A tyrosine on a helix of FliJ, a flagellar export protein from Bacillaceae, offered its broad aromatic ring to a 64-residue minibinder. The structures and binding effects described here were all computed, and none was measured.

Target sequence: MSFRYTLQKVLEIKEKDKQEKQQMYITATQTFEETATQLYNLLKRKEEIESDYRTKLEKGIVVFELQRHQSVMSGLQRNIEEQQFKTNVAREQMVQTQDVLTKSSIDVKTFEIMKERKYEQYLFEEKAKENQFMDEISVQLYVNRNKVRA

Starting binder sequence: MSISDMKNPEPIQELFAFLGRQKADVEQRAEDAGGDEDADEKARNALLNIRYMRKEAERLMAQA

Modelled complex:
């Protein structure tokens, strides 16, 4: 029994394409996690500094300490905005690579289904050939039995 | 600490509360900016990052 799928090379190309897109998605996801972790750490530091400042205000604060707090917070806010941008870019890349991987996965599935249908058709045709061969044998046996005296 | 290290329920609840506070802060800053297009775009991007951080934390909790 020999089944040959005429689009097998295309399926193999699509499988390689899917693997490449999968690796791109994994890498983009890792980049997003890294940038999001750094963003979380910056936001957490901002909360800690704000909490410490609130506690100092209850005890009384001198002008120098207020000015220092404002300078630190201004610098931190700039760092947060920079990290927000990096995280947004990484998120957009992760979403894009996920969409591309999904499309590539659908392509592979499409050719797999086509291959499966072709194999089913092949099996049906092989059974039909077998049945025709058996019918031909039966006809030949009938003809041989009924050879007339001639 | 990384987001991927937050698998215990106690730190995760603290993360959700933290992200809620960050969301409120972003919304307040956008309100204070009075409809400025640049501020609105920055706010939308920050809110999307917070949403995705929350989704990652939820995914990690589901694996525990």

That tyrosine, the target's Tyr40, lay against the binder's N-terminal loop and first helix. The binder's second helix crossed the target's Phe32 and Ala36 and a stretch from Gln84 to Val95. Every swap below was made in the binder, on the best design so far, which at first was the starting sequence.

The first mutant carried Phe18Tyr. Phe18, in the first helix, had packed against the target's Tyr40, Leu43, Lys44 and Glu47. The variant was predicted to engage the target far less strongly than the starting design did, and it could not be docked reliably. Tyrosine adds only a hydroxyl, so the ring tip may have lacked room or a partner for a polar group.

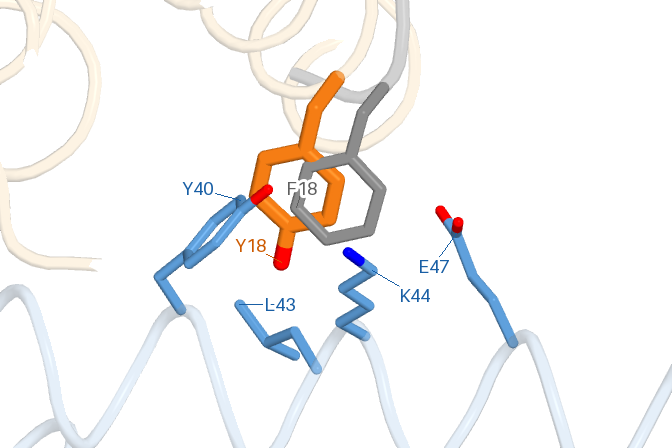
Phe18Tyr beside the target's Tyr40, Leu43, Lys44 and Glu47, with the old side chain gray, the new one orange and target residues blue. Here and below, any dashes link polar atoms that lie close in one sampled model; only those that persist from model to model count as bonds in the text.

Asn49Thr changed a second-helix residue that hydrogen-bonded to the target's Gln84, Asn88 and Arg91 and rested on Thr87. With this swap introduced, binding was predicted to weaken greatly, and no dependable complex emerged. Threonine's short, branched side chain probably could not replace an amide that both donates and accepts hydrogen bonds.

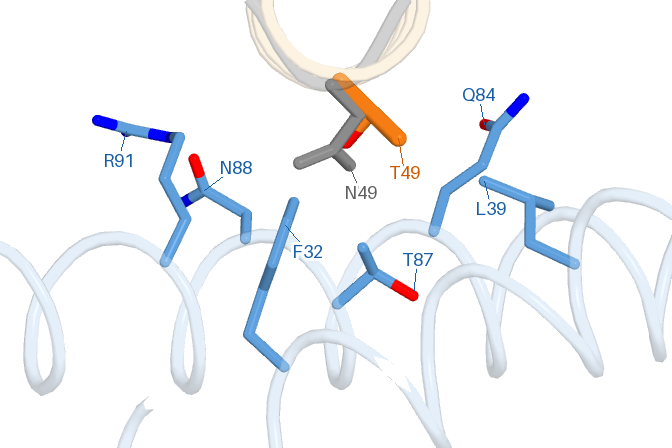
Asn49Thr with the target's Gln84, Thr87, Asn88 and Arg91.

Met6Val/Tyr52Ile altered a loop methionine lying on the target's Tyr40 and a second-helix tyrosine nestled among Phe32, Arg91, Met94 and Val95. There was reason to expect much weaker binding, and the binder's placement became uncertain. Both replacements were smaller and branched near the backbone, so either could have left a gap.

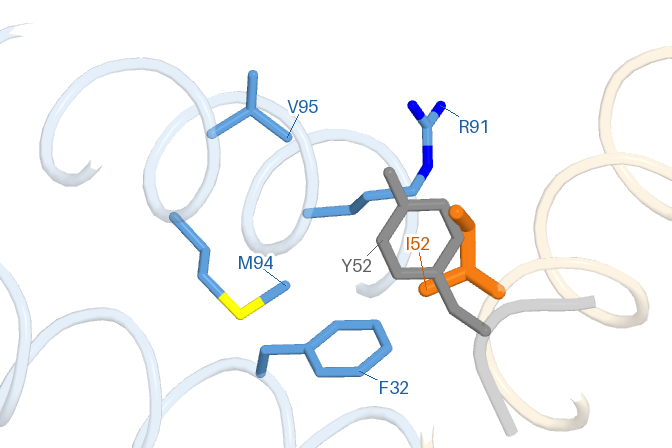
Tyr52Ile among the target's Phe32, Arg91, Met94 and Val95.

Asn49Tyr put an aromatic ring in place of the amide that bonded to the target's Gln84, Asn88 and Arg91. This variant was modelled as binding far less tightly than the best design so far, with no trustworthy arrangement on the target. The ring was probably too bulky for the space and unable to reproduce the amide's bonds.

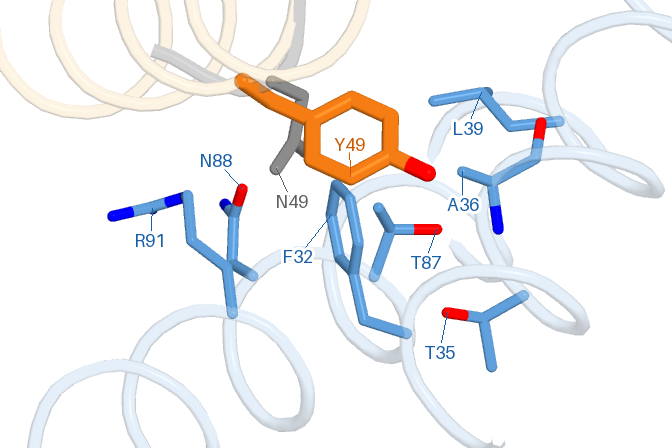
Asn49Tyr overlaid on the earlier design's pose, near the target's Phe32, Leu39, Thr87, Asn88 and Arg91.

Asn45Gln lengthened a second-helix side chain that packed against the target's Asn88. The variant was predicted to engage the target more strongly than the best design so far, and the swap was carried forward. Gln45 kept the Asn88 contact and hydrogen-bonded to Arg91 through both side chain and backbone. The extra methylene probably brought its amide within reach of the arginine.

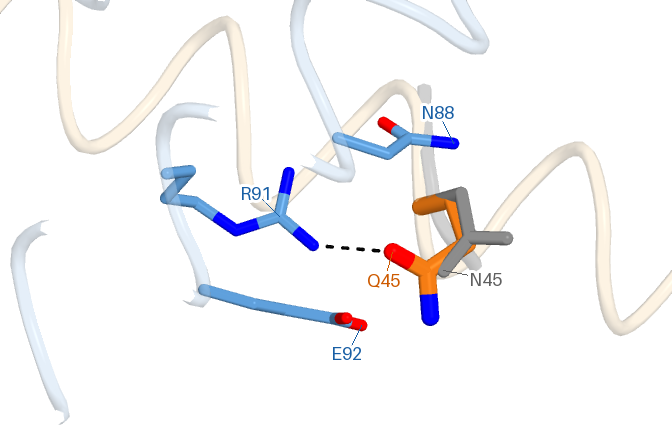
Asn45Gln beside the target's Asn88, Arg91 and Glu92.

Met1Phe/Met53Gln replaced the terminal methionine, which lay on the target's Tyr40, and a second-helix methionine touching Ala36 and Tyr40. Once these swaps were introduced, predicted binding fell steeply and the model gave no reliable pose. A polar amide may have suited that nonpolar surface poorly, although the rigid ring at position 1 could also have contributed.

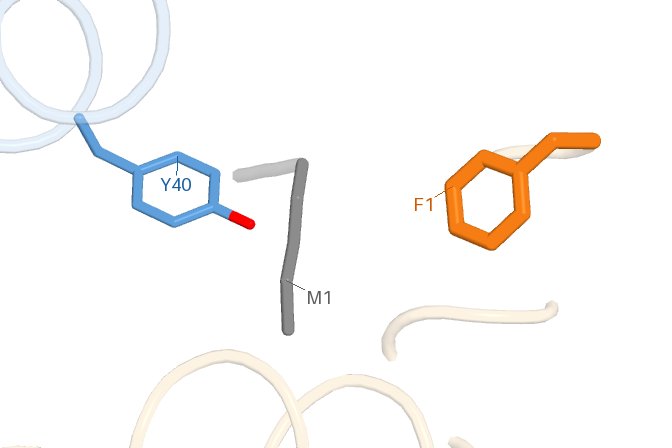
Met1Phe overlaid on the earlier design's pose, beside the target's Tyr40.

Ser4Ala/Tyr52Phe removed hydroxyls from a loop serine with no lasting target contact and from the ring set among the target's Phe32, Arg91, Met94 and Val95. Binding was expected to be neither appreciably stronger nor weaker, and the pair was not kept. Ala4 stayed clear of the target, while Phe52 retained the tyrosine's neighbours, suggesting that the ring mattered more than its hydroxyl.

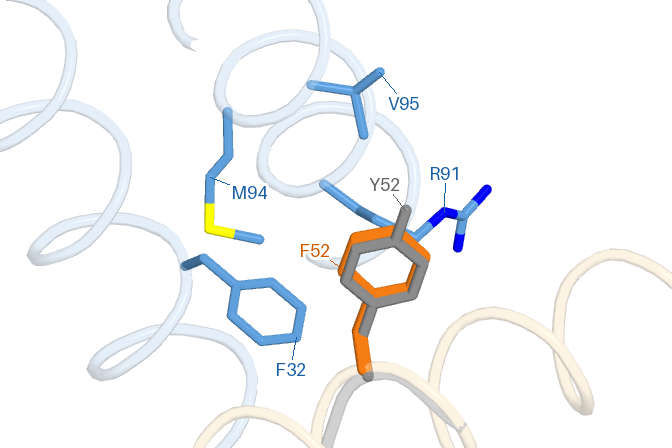
Tyr52Phe among the target's Phe32, Arg91, Met94 and Val95.

Asn49Glu/Arg59Asp placed two acids in the second helix. Asn49 had touched the target's Thr87 and bonded to Asn88 and Arg91, and Arg59 had formed a salt bridge with Glu33. The variant was computed to bind far less tightly than the best design so far and lacked a credible docked structure. Aspartate could have repelled Glu33, and glutamate lacks asparagine's hydrogen-bond donor, but their effects could not be separated.

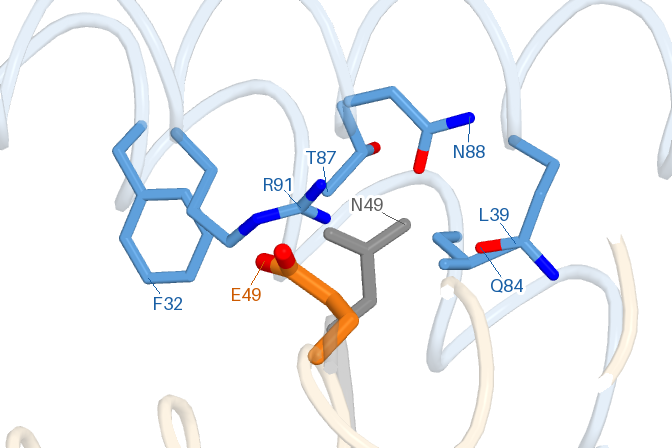
Asn49Glu overlaid on the earlier design's pose, near the target's Gln84, Thr87, Asn88 and Arg91.

Lys42Thr/Met53Ala shortened two second-helix residues, a lysine without a stable target contact and the methionine on the target's Ala36 and Tyr40. The variant was predicted to engage the target less strongly than the best design so far. Thr42 found no steady partner, and Ala53 merely grazed Phe32. Lost methionine packing was the likelier cause, though neither swap was tested alone.

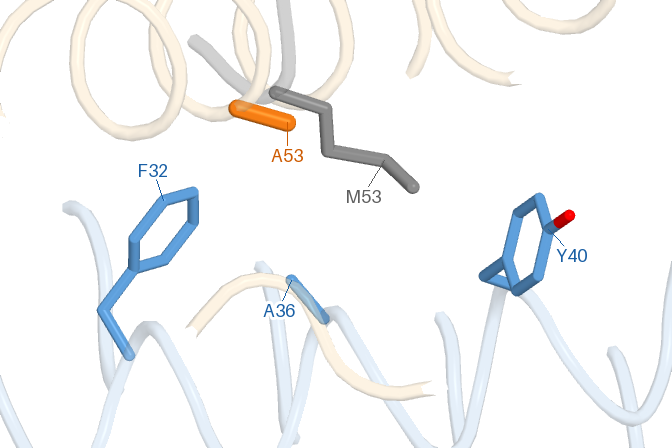
Met53Ala with the target's Phe32, Ala36 and Tyr40.

Asn49Gln extended the amide that sat on the target's Thr87 and bonded to Asn88 and Arg91. With it in place, binding was predicted to weaken sharply. Gln49 packed against Thr87 and Asn88 but lost the hydrogen bonds. The binder's Gln45 gained a bond to Asn88, while its Gln22 and Glu56 came away from the target's Leu43 and Glu33, respectively. Together with the earlier swaps here, this suggested that the position needed both an amide and asparagine's exact length.

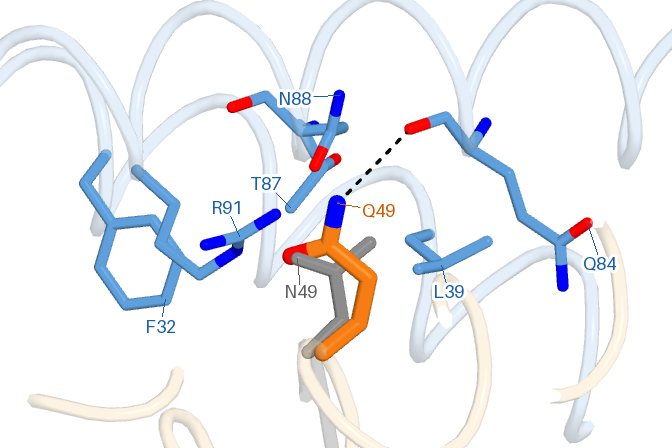
Asn49Gln with the target's Gln84, Thr87, Asn88 and Arg91.

Ile3Val/Phe18Tyr trimmed a loop residue touching the target's Ala36 and added a hydroxyl to the ring contacting Tyr40, Leu43, Lys44 and Glu47. There was reason to expect far weaker binding, and no convincing complex was found. Phe18Tyr alone had behaved similarly, so little could be learned about valine.

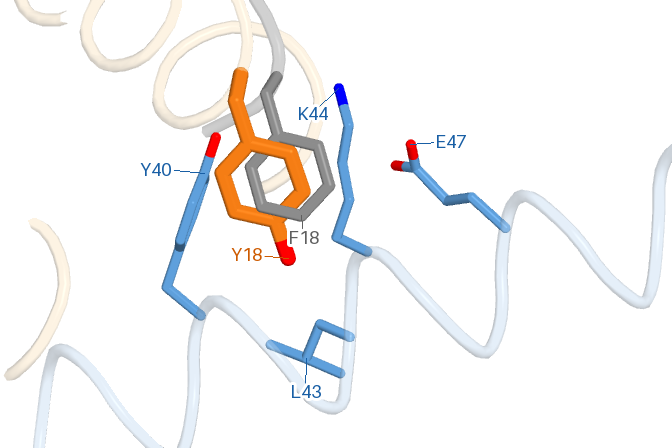
Phe18Tyr with the target's Tyr40, Leu43, Lys44 and Glu47.

Phe18Tyr/Gln45Arg changed that same ring and the glutamine that packed on the target's Asn88 and bonded to Arg91. This variant was modelled as binding much less tightly than the best design so far, with its position unresolved. Arg45 might have repelled Arg91, but the tyrosine was already a sufficient explanation.

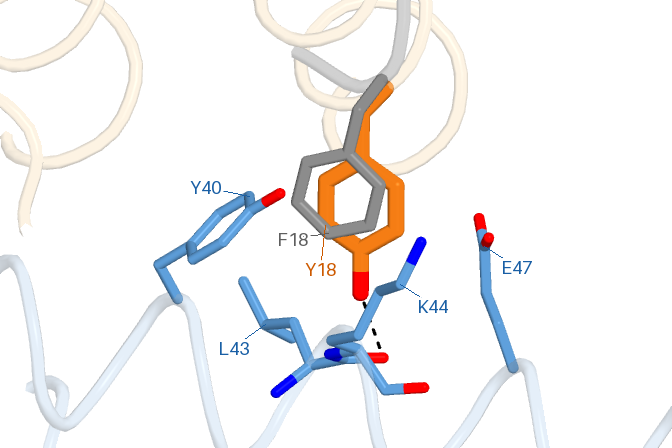
Phe18Tyr next to the target's Tyr40, Leu43, Lys44 and Glu47.

Gln22Pro/Leu48Tyr replaced a first-helix glutamine against the target's Leu43 and a second-helix leucine against Arg91. The variant was predicted to engage the target far less strongly than the best design so far, and its docking was unreliable. Proline, lacking a backbone amide hydrogen, may have disrupted the helix, or tyrosine may have crowded Arg91.

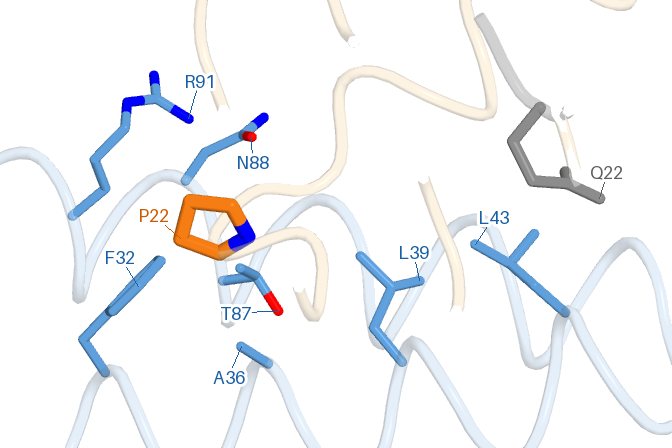
Gln22Pro overlaid on the earlier design's pose, with the target's Leu39, Leu43 and Arg91 among the residues drawn.

Tyr52Phe/Glu56Ile changed the ring among the target's Phe32, Arg91, Met94 and Val95, along with a glutamate one turn later that lay against the like-charged Glu33. With both introduced, predicted binding improved, and this mutant became the best design so far. Phe52 kept the ring's contacts, and Ile56 packed onto Phe32. The binder's Ile3 gained contact with the target's Tyr40, and its Met53 shifted from Tyr40 to Leu39. Trading charge repulsion for nonpolar packing plausibly helped, since Tyr52Phe had seemed neutral alongside Ser4Ala, but Glu56Ile was never tested alone.

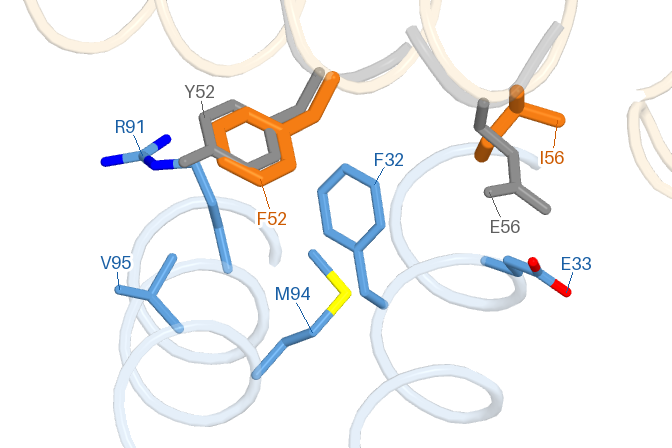
Tyr52Phe/Glu56Ile with the target's Phe32, Glu33, Arg91, Met94 and Val95.

Gln45Leu removed the amide from the residue that rested on the target's Asn88 and bonded to Arg91. There was reason to expect much weaker binding. Leu45 still touched Asn88, but both it and Asn49 lost their bonds to Arg91, and Phe52 left Val95. New salt bridges from the binder's Asp25 and Lys42 to the target's Lys46 and Glu81, respectively, did not compensate. A nonpolar side chain apparently unsettled this polar patch.

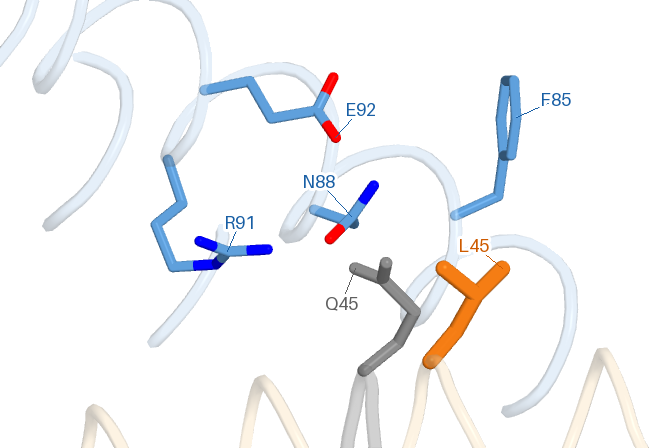
Gln45Leu beside the target's Phe85, Asn88, Arg91 and Glu92.

Arg29Glu/Gln45Leu reversed a first-helix charge near the target's like-charged Lys46 and again replaced the glutamine bonded to Arg91. The variant was computed to bind far less tightly than the best design so far. Glu29 formed a salt bridge with Lys46, but Leu45 only packed on Asn88, and Phe52 again lost Val95. Any benefit of the charge reversal was probably masked by the leucine.

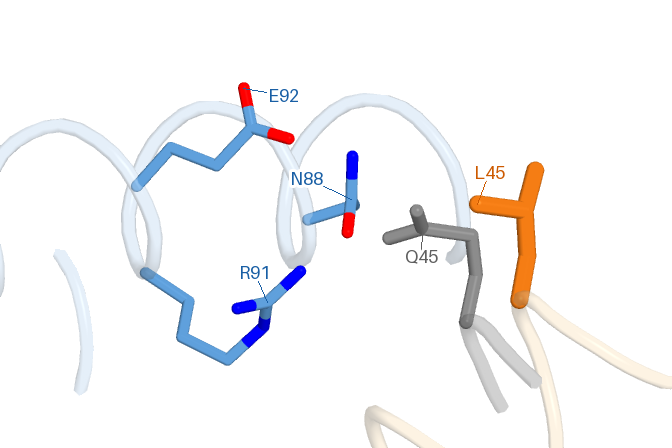
Gln45Leu with the target's Asn88, Arg91 and Glu92.

Ser4Ala/Gln45Leu changed a loop serine that brushed the target's Glu33, together with the glutamine contacting Asn88 and Arg91. The variant was predicted to engage the target much less strongly than the best design so far. Ala4 had no steady partner, and Leu45 packed on Asn88 and bonded to it through its own backbone. The binder's Ile3, Leu48 and Phe52 lost their links to the target's Thr37, Arg91 and Val95, respectively. The new backbone bond seemed a poor substitute for holding Arg91.

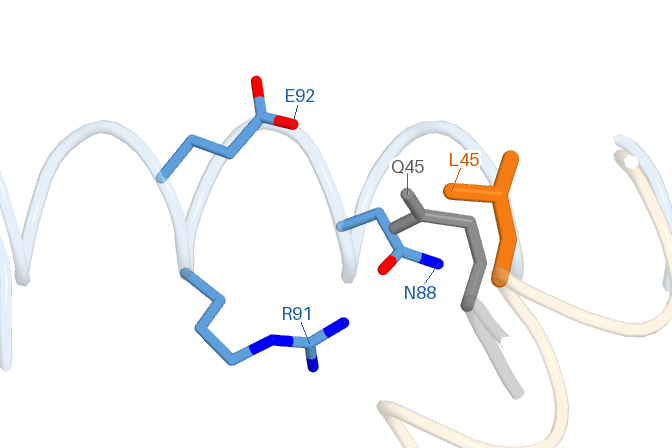
Gln45Leu near the target's Asn88, Arg91 and Glu92.

Asp5Glu/Gln45Leu lengthened a loop acid with no consistent target contact and replaced the same Arg91-bonded glutamine. With these swaps, binding was predicted to weaken greatly. Glu5 remained unengaged, and Leu45 again packed on and backbone-bonded to the target's Asn88. The binder's Asn49 lost its bond to Arg91, Phe52 left Val95 and Met53 left Ala36. As in both preceding mutants, the binder's Lys42 paired with Glu81 and Asn49 touched Leu39, suggesting a recurring shift caused by the leucine.

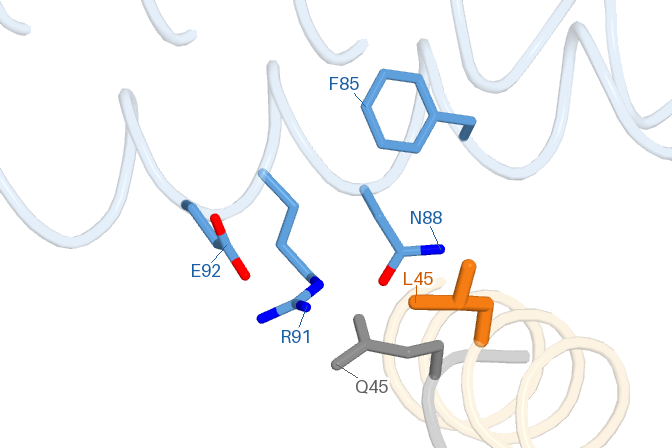
Gln45Leu with the target's Phe85, Asn88, Arg91 and Glu92.

Ser4Gly/Ala46Pro altered the loop serine grazing the target's Glu33 and a second-helix alanine in faint contact with Gln84. Binding was expected to stay about the same, and the pair was not kept. Gly4 still skimmed Glu33, and Pro46 packed against Gln84. The binder's Met53 moved from the target's Leu39 to Tyr40, Met6 left Tyr40, and Gln45 lost its backbone bond to Arg91. Gains and losses may have cancelled, though the contacts did not explain why this helix tolerated proline.

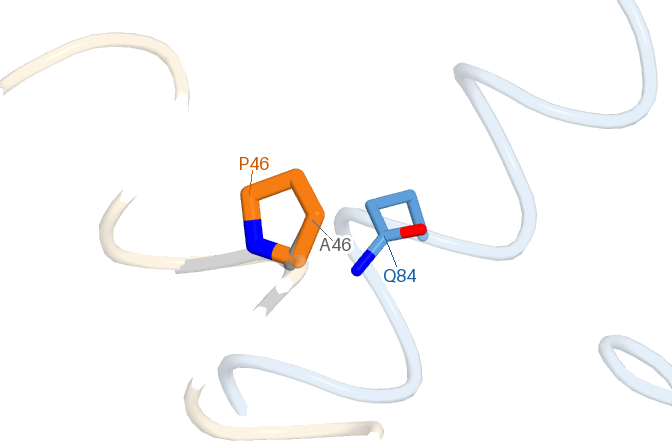
Ala46Pro beside the target's Gln84.

The best design overall carried Asn45Gln/Tyr52Phe/Glu56Ile. It was predicted to bind far more strongly than the starting design, with a confidently modelled interface.

Final binder sequence: MSISDMKNPEPIQELFAFLGRQKADVEQRAEDAGGDEDADEKARQALLNIRFMRKIAERLMAQA

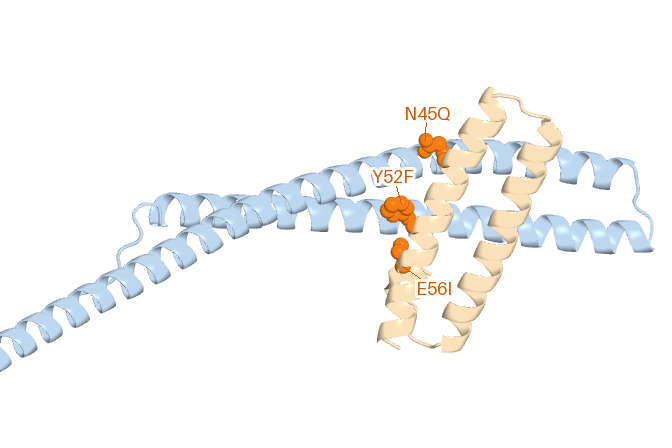
The whole final complex, with the target pale blue, the binder pale orange and the side chains that differ from the start as orange spheres.

At the target's polar patch around Asn88 and Arg91, the predictions favored amides of particular lengths, glutamine at binder position 45 and asparagine at 49. On the neighbouring nonpolar surface formed by Phe32, Ala36, Leu39, Met94 and Val95, they favored an aromatic ring at 52 and, on evidence from paired swaps, methionine at 53 and isoleucine rather than an acid at 56. Phenylalanine was preferred at 18, joining the binder's Ile3, Met6 and Leu15 around the target's Tyr40. The binder's Arg21 and Arg59 supplied salt bridges to the target's Glu47 and Glu33, although neither was tested alone.

The clearest things to avoid, according to the predictions, were tyrosine at 18, leucine at 45 and any of the tested replacements for Asn49. New salt bridges at the periphery did not make up for losing the hydrogen bonds to the target's Arg91.